Client: How does a binder grip a site where greasy side chains sit among charged ones? The target is an HPr-rel-A system PqqD family peptide chaperone from an unclassified Methylocaldum, possibly just one domain of it, and the binder is a nanobody.

Target: MTLRVVTLCSAARLKISPLWQDECVVFDAASCNTYAVPKLSAQILEMLQAEKELKTSTILAGINAKGDLDEQELIRVLDITLEEFQRLGLIEIIAS

Starting nanobody: DVQLVESGGGLVQPGGSLRLSCAASGRIFSLLPVGWFRQAPGKAREFVVAISSSGRTKDAVSLEGRFTISRDNAKNTVYLQINSLRPEDTAVYYCASRLIFWLNGEISVDDMRYWGQGTLVTVSS

Co-folded model of the target and the binder:
């Protein structure tokens, strides 16, 4: 996993709500887009809403909900989630 | 990268049934919505049916309910059951995914980020 710093885009104004079982709805008021995301991905956005910026290592530590998840698979989930959020204009990734 | 692998295609007669599979390794698959698309010879790839990570489904209206999608997250596999097969169902069938979808609006080819290589279904008498 490449160590990076992640922040919400300044224009992003997100409302995150439960949807069903392991999914959440994310509404972005800036674009008026509505997304369905896995609960784990929603946790990442919630962490970024609470903090101005976070290192990827800090995000990884925070999203391990059960402690029995394979860390390598969790890293893979994190990397894919950040790529998709960046493409949607929800986050910025700052190379360190 | 997410690697998706389809299987189960083949030659089948009209009126028959076929079950396709889409698999990937690792726990990320249980988090991924999966869609099935198809591309008939000389035609654009089109949406068939999709299933969310939690089991919610959406299908293309024109398919008259002949296509049923299901998933088994313990086996990291999504299934497409095709019933009452017709010659016009002849196509290469692709599974595809994107971590974030079920947007308001239509599911399209341009929304997908990860694609399998495809499996050929041929329906002929």

Consultant: It has to cover nonpolar surface without stranding polar groups. The target offers a helical face with Val77, Ile80 and Leu88 among Arg76, Glu84 and Arg87, and strands carrying Trp20, Glu23 and Tyr35. Every structure and mutation effect here is computed, not measured. Numbering runs sequentially along each chain, not by an antibody scheme.

Client: With the starting design as the reference, take the binder's CDR3 Leu103, which rests on target Thr34 and Tyr35. What's Leu103Ile likely to do to binding?

Consultant: Likely nothing, so the reference stays. Isoleucine adds contact with target Val25 and Ala36 and a backbone hydrogen bond to Thr34, but the two similar side chains seem to serve equally well.

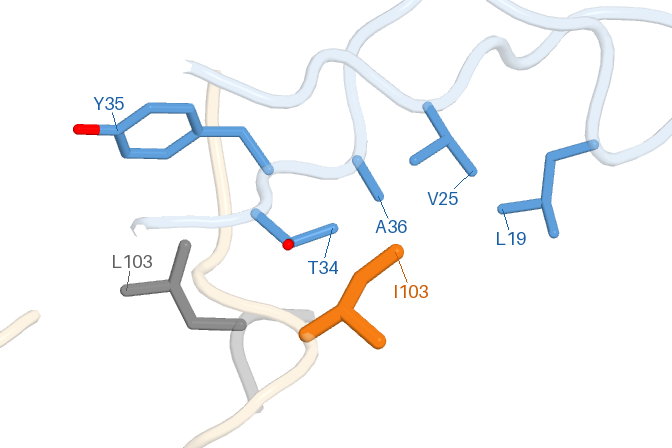
Leu103Ile near target Val25, Thr34, Tyr35 and Ala36, with the old side chain gray, the new one orange and target residues blue. Each close-up shows one of several predicted models, with close polar atoms joined by dashes; the description keeps to bonds found in a majority of the models.

Client: Phe101, also in CDR3, bonds backbone to backbone with target Ala36. Does Phe101Met reduce predicted binding?

Consultant: No, it increases it, and this variant becomes the reference. The hydrogen bond persists, and binder Arg98 no longer sits close to the like charge of target Arg87. Flexible methionine may let the loop settle better, though its own contacts don't show why.

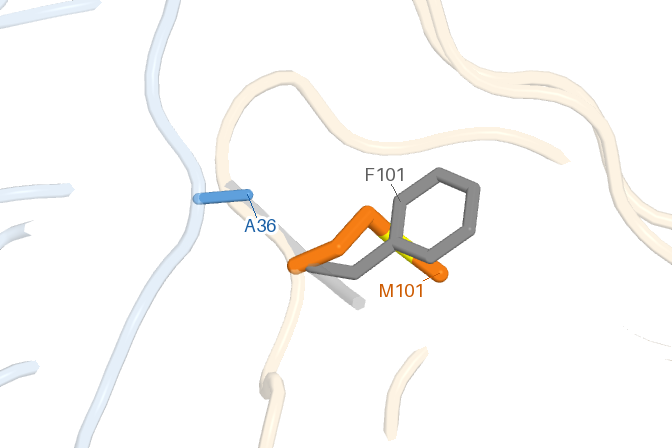
Phe101Met beside target Ala36.

Client: Ser53 in CDR2 hydrogen-bonds to target Glu23. Is the Ser53Lys variant expected to bind more tightly or more loosely?

Consultant: More loosely, so it is dropped. Lysine lies against Glu23 and bonds to the backbone of target Asp22, without forming a salt bridge. Binder Ser52 loses its hydrogen bond to Glu23 and Ser54 its packing there, suggesting that the long side chain disturbs its neighbours.

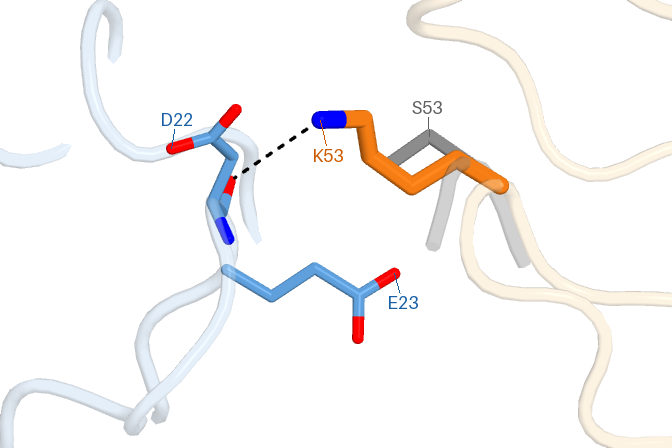
Ser53Lys with target Asp22 and Glu23.

Client: CDR3's Tyr114 only grazes target Ile80 and Glu84. Does Tyr114Ile weaken or strengthen the modelled grip?

Consultant: It weakens it greatly, and the reference stands. No reliable binding arrangement emerges. Such light contact doesn't explain the loss, but the ring may support the loop's shape.

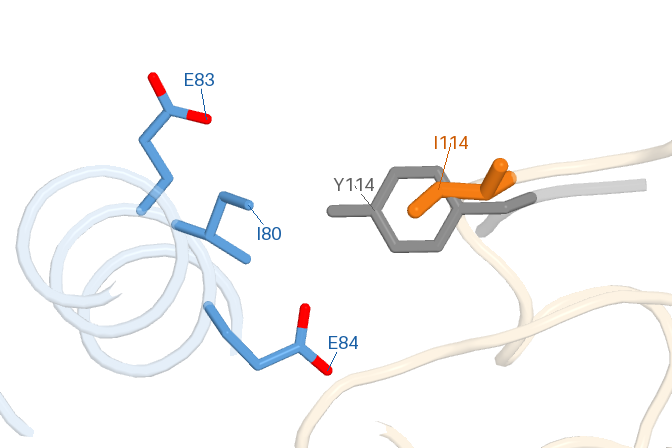
Tyr114Ile near target Ile80, Glu83 and Glu84.

Client: Next door, Arg113 forms a salt bridge with target Glu83 but also presses against the positive Arg87. What is the predicted consequence of Arg113Tyr?

Consultant: Improvement. This is the new reference. Tyrosine lies against target Glu84 and Arg87, and binder Tyr114 now rests on Glu84 too. Trading repulsion for a neutral ring apparently outweighs losing both that salt bridge and the one between binder Arg98 and Glu84.

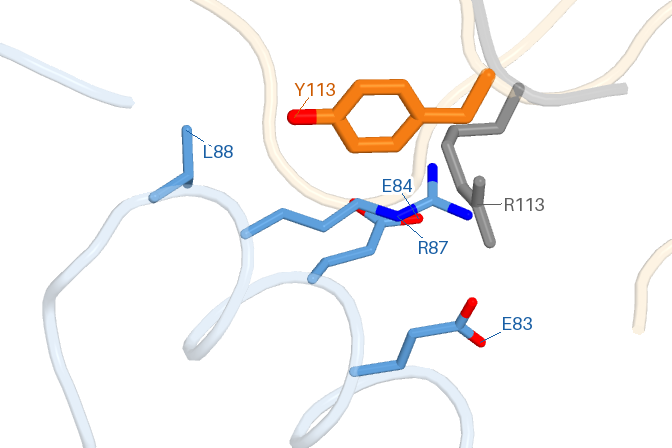
Arg113Tyr among target Glu83, Glu84, Arg87 and Leu88.

Client: Ser108 in CDR3 has no lasting contact with the target. Is the target expected to be bound less tightly after Ser108Arg?

Consultant: Yes, less tightly, so serine stays. Arginine finds no steady partner either, and binder Leu99 even gains contact with target Glu84. The contacts leave this decline unexplained.

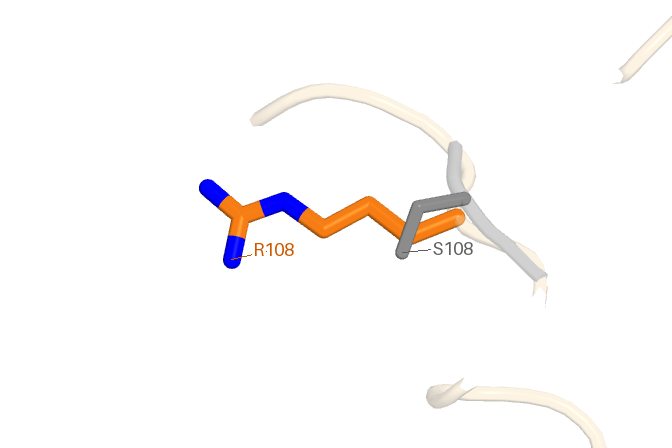
Ser108Arg, with no target residue close enough to draw.

Client: Ser53 now just brushes target Glu23, while CDR3's Gly105 and Asp110 make no consistent contact. What's Ser53Ala+Gly105Ile+Asp110Glu likely to do to binding?

Consultant: Likely diminish it sharply, and the variant is set aside. Ala53 still brushes Glu23, Ile105 skims target Asn33, and Glu110 finds no partner. Backbone hydrogen bonds from binder Ile100 to target Glu84 and binder Ser25 to target Arg76 disappear. Replacing a flexible glycine could strain the loop, but no one mutation can be blamed.

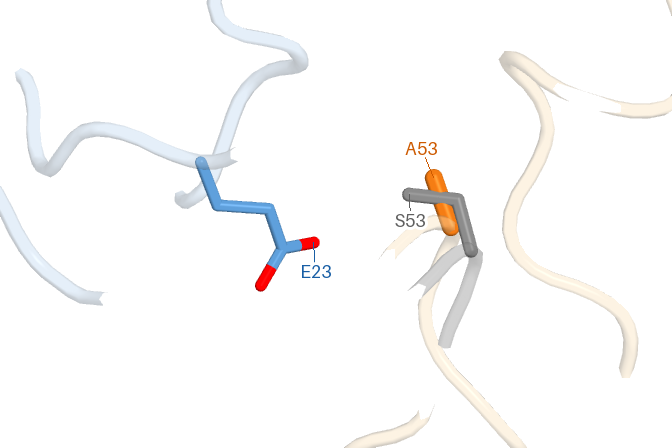
Ser53Ala, one of the three mutations, beside target Glu23.

Client: Arg98 in CDR3 makes only glancing contact with target Glu84 and Leu88. Does Arg98Ser reduce predicted binding?

Consultant: Yes, severely, so arginine is kept. Serine has no steady hold on the target. Farther off, binder Asp1 and Ser25 lose their backbone bonds to target Arg76, and binder Ile28 leaves Ile80. That spread suggests Arg98 helps position the rest of the binding surface.

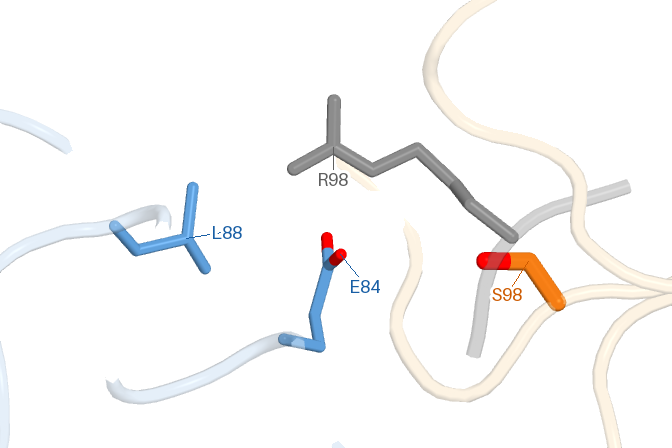
Arg98Ser near target Glu84 and Leu88.

Client: Ile28 in CDR1 sits on target Val77 and Ile80. Should the Ile28Leu variant bind more tightly or more loosely?

Consultant: Far more loosely, by prediction, and the reference is unchanged. The variant has no dependable placement on the target, so there are no contacts to explain it. In this sequence, even shifting a side chain's branch point appears costly.

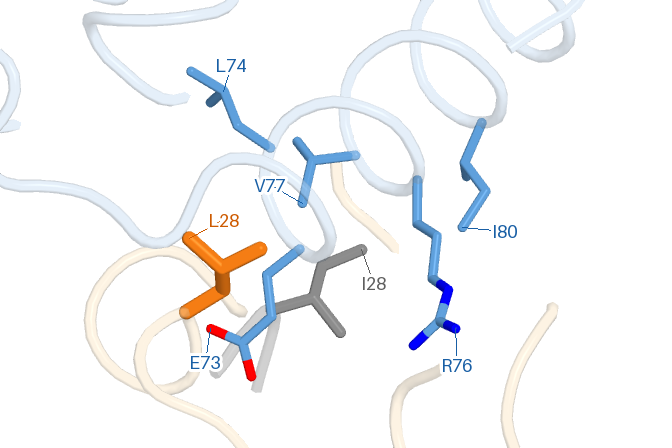
Ile28Leu by target Glu73, Arg76, Val77 and Ile80.

Client: In CDR2, Ser52 and Ser54 hydrogen-bond to target Glu23, and Ser54 also touches Trp20. Leu103 currently covers target Val25, Thr34, Tyr35 and Ala36, with a backbone bond to Thr34. Does Ser52His+Ser54Tyr+Leu103Phe weaken or strengthen the computed grip?

Consultant: It weakens it greatly, and none of these is kept. The nanobody docks differently: His52 and Phe103 have no stable contact, while Tyr54 leans on target Asp22, Glu23 and Pro38. Three rings may be too bulky together, but their effects can't be separated.

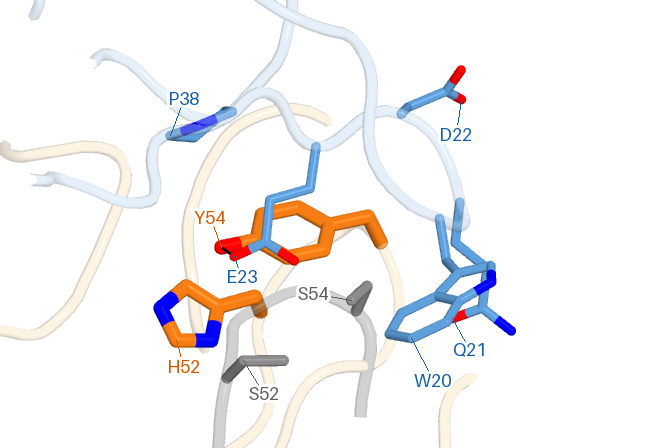
Ser54Tyr and Ser52His near target Trp20, Asp22, Glu23 and Pro38.

Client: CDR2's Arg56 makes a salt bridge with target Glu23. What verdict describes the predicted effect of Arg56Ile?

Consultant: Decline. It is a large one, so Arg56 stays. Isoleucine settles on target Leu19 and Trp20, and salt bridges appear elsewhere, but the backbone bonds from binder Asp1 and Ser25 to target Arg76 go. Nonpolar contact seems a poor substitute for pairing with Glu23.

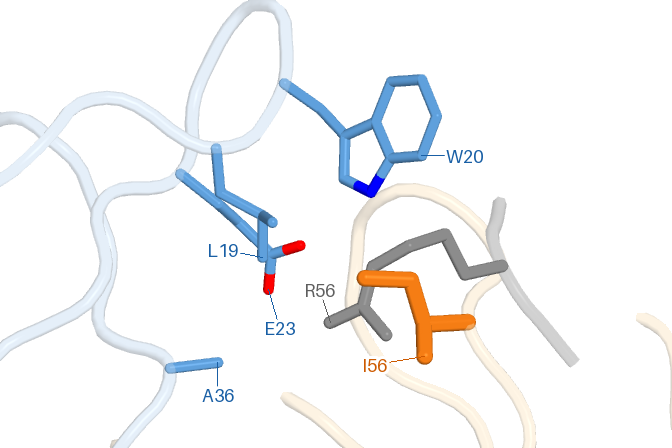
Arg56Ile with target Leu19, Trp20 and Glu23.

Client: Gly26 in CDR1 lightly touches target Glu73 and Arg76. Is the target expected to be bound less tightly after Gly26Lys?

Consultant: Yes, less tightly, and glycine remains. Lysine lands against Arg76, putting two positive charges together, and binder Asp1 and Ser25 lose their backbone bonds to that residue. Repulsion is a plausible cause, as is losing glycine's flexibility.

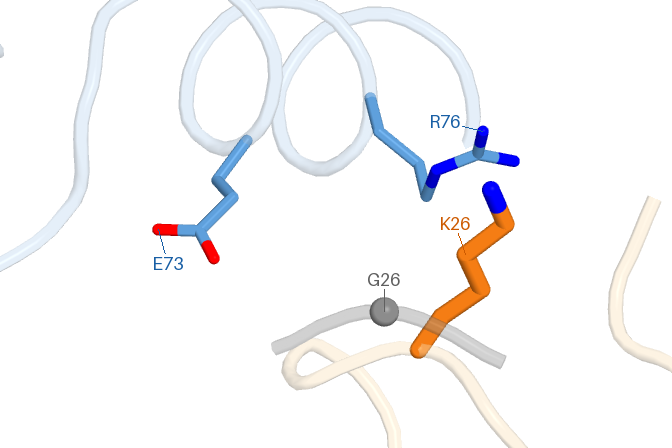
Gly26Lys next to target Glu73 and Arg76.

Client: CDR3's Ile100 nestles among target Tyr35, Val37, Glu84, Phe85 and Leu88, and its backbone bonds to Glu84. What's Ile100Phe likely to do to binding?

Consultant: Likely diminish it a great deal, so isoleucine stays. The ring touches the same residues plus target Pro38, but both it and binder Leu99 lose their backbone bonds to Glu84. It probably overfills the pocket and displaces the main chain.

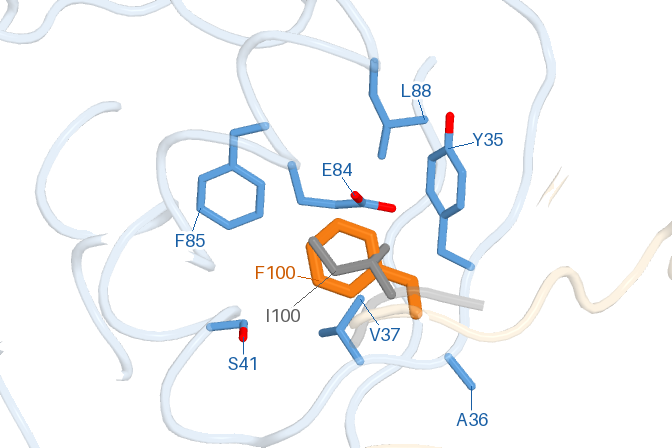
Ile100Phe among target Tyr35, Val37, Glu84, Phe85 and Leu88.

Client: With Ile100 in that pocket, Ser54 on target Trp20 and Glu23, and Leu103 along the Thr34 strand, does Ser54Asn+Ile100Tyr+Leu103Met reduce predicted binding?

Consultant: Yes, drastically, and the reference holds. No trustworthy complex emerges. Another ring at position 100 fits the crowding idea, though either of the other mutations could contribute.

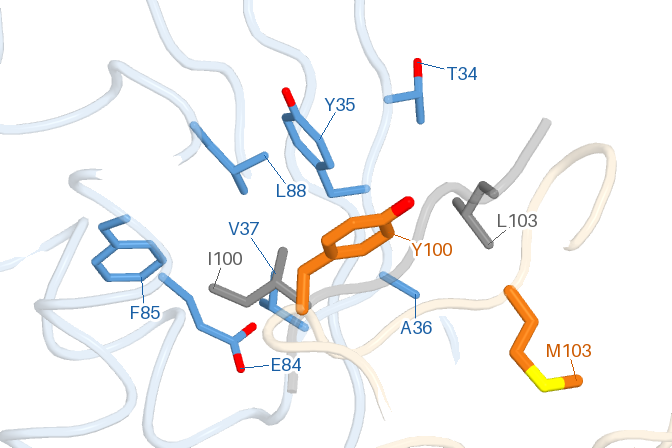
Ile100Tyr and Leu103Met, laid onto the reference's pose, near target Thr34, Tyr35, Val37, Phe85 and Leu88.

Client: Ile28 rests on target Val77 and Ile80, Ser53 brushes Glu23, and CDR3's Trp102 lies on target Asn33. Is the Ile28Leu+Ser53Ala+Trp102Pro variant expected to bind more tightly or more loosely?

Consultant: More tightly, and it becomes the reference. Leu28 covers target Arg76 as well as Val77 and Ile80, Ala53 still brushes Glu23, and Pro102 sits against target Tyr35. Proline might stiffen the loop in a useful shape, but no variant isolates it. Ile28Leu fared badly alone, so its effect seems to depend on the accompanying mutations.

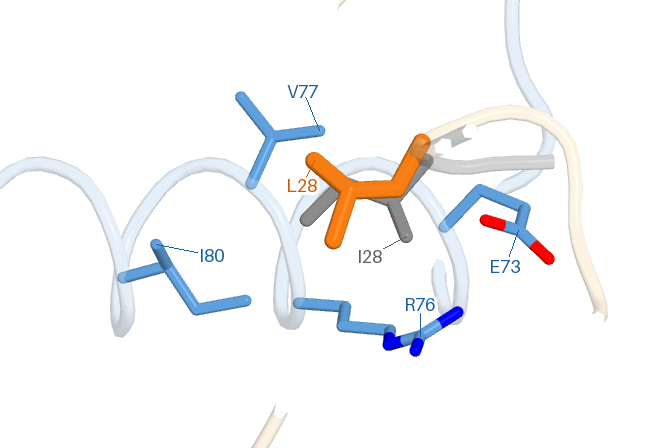
Ile28Leu, one of the three mutations, against target Arg76, Val77 and Ile80.

Client: Tyr114 now rests on target Glu84 and hydrogen-bonds to it. Does Tyr114Ser weaken or strengthen the modelled grip?

Consultant: It weakens it greatly, so tyrosine is retained. As with isoleucine, no credible docking results. Neither a small hydroxyl nor a nonpolar branch replaces tyrosine, suggesting that the ring itself matters.

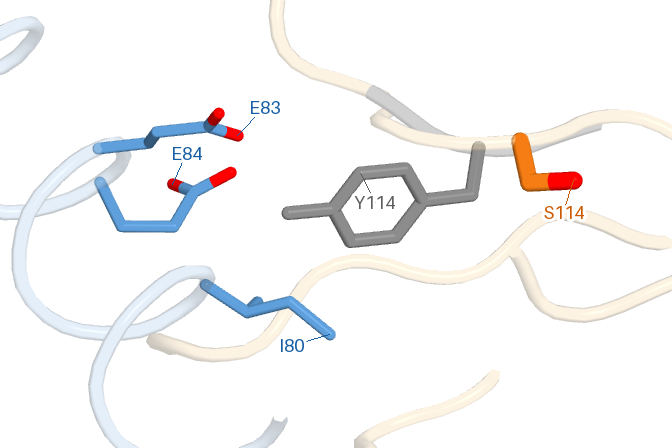
Tyr114Ser near target Ile80, Glu83 and Glu84.

Client: Which design comes out best overall?

Consultant: The one carrying Ile28Leu+Ser53Ala+Phe101Met+Trp102Pro+Arg113Tyr. It is predicted to bind far better than the starting nanobody, with a confidently modelled interface.

Final nanobody: DVQLVESGGGLVQPGGSLRLSCAASGRLFSLLPVGWFRQAPGKAREFVVAISASGRTKDAVSLEGRFTISRDNAKNTVYLQINSLRPEDTAVYYCASRLIMPLNGEISVDDMYYWGQGTLVTVSS

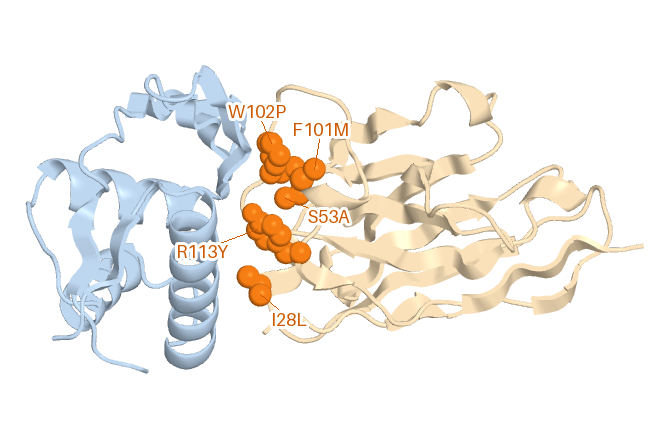
The whole final complex, with the target pale blue, the binder pale orange and side chains that differ from the start as orange spheres.

Client: What does this target want from a binder?

Consultant: The predictions favor a CDR3 that joins helix and strand through backbone hydrogen bonds: binder Leu99 and Ile100 to target Glu84, Met101 to Ala36, and Leu103 to Thr34. Position 100 suits a branched aliphatic side chain, and 103 takes leucine or isoleucine. Methionine is preferred to phenylalanine at 101, and tyrosine at both 113 and 114, by target Glu84 and Arg87. Arg98 is worth keeping despite its sparse contact.

On the flanks, they favor Arg56 and a small polar Ser54 facing target Glu23, and an aliphatic residue at 28 over Val77 and Ile80, with leucine succeeding only alongside Ala53 and Pro102. They disfavor positive charge against target Arg76 or Arg87, lysine at 53, arginine at 108, a ring at 100, and extra contact gained at the expense of the backbone hydrogen bonds.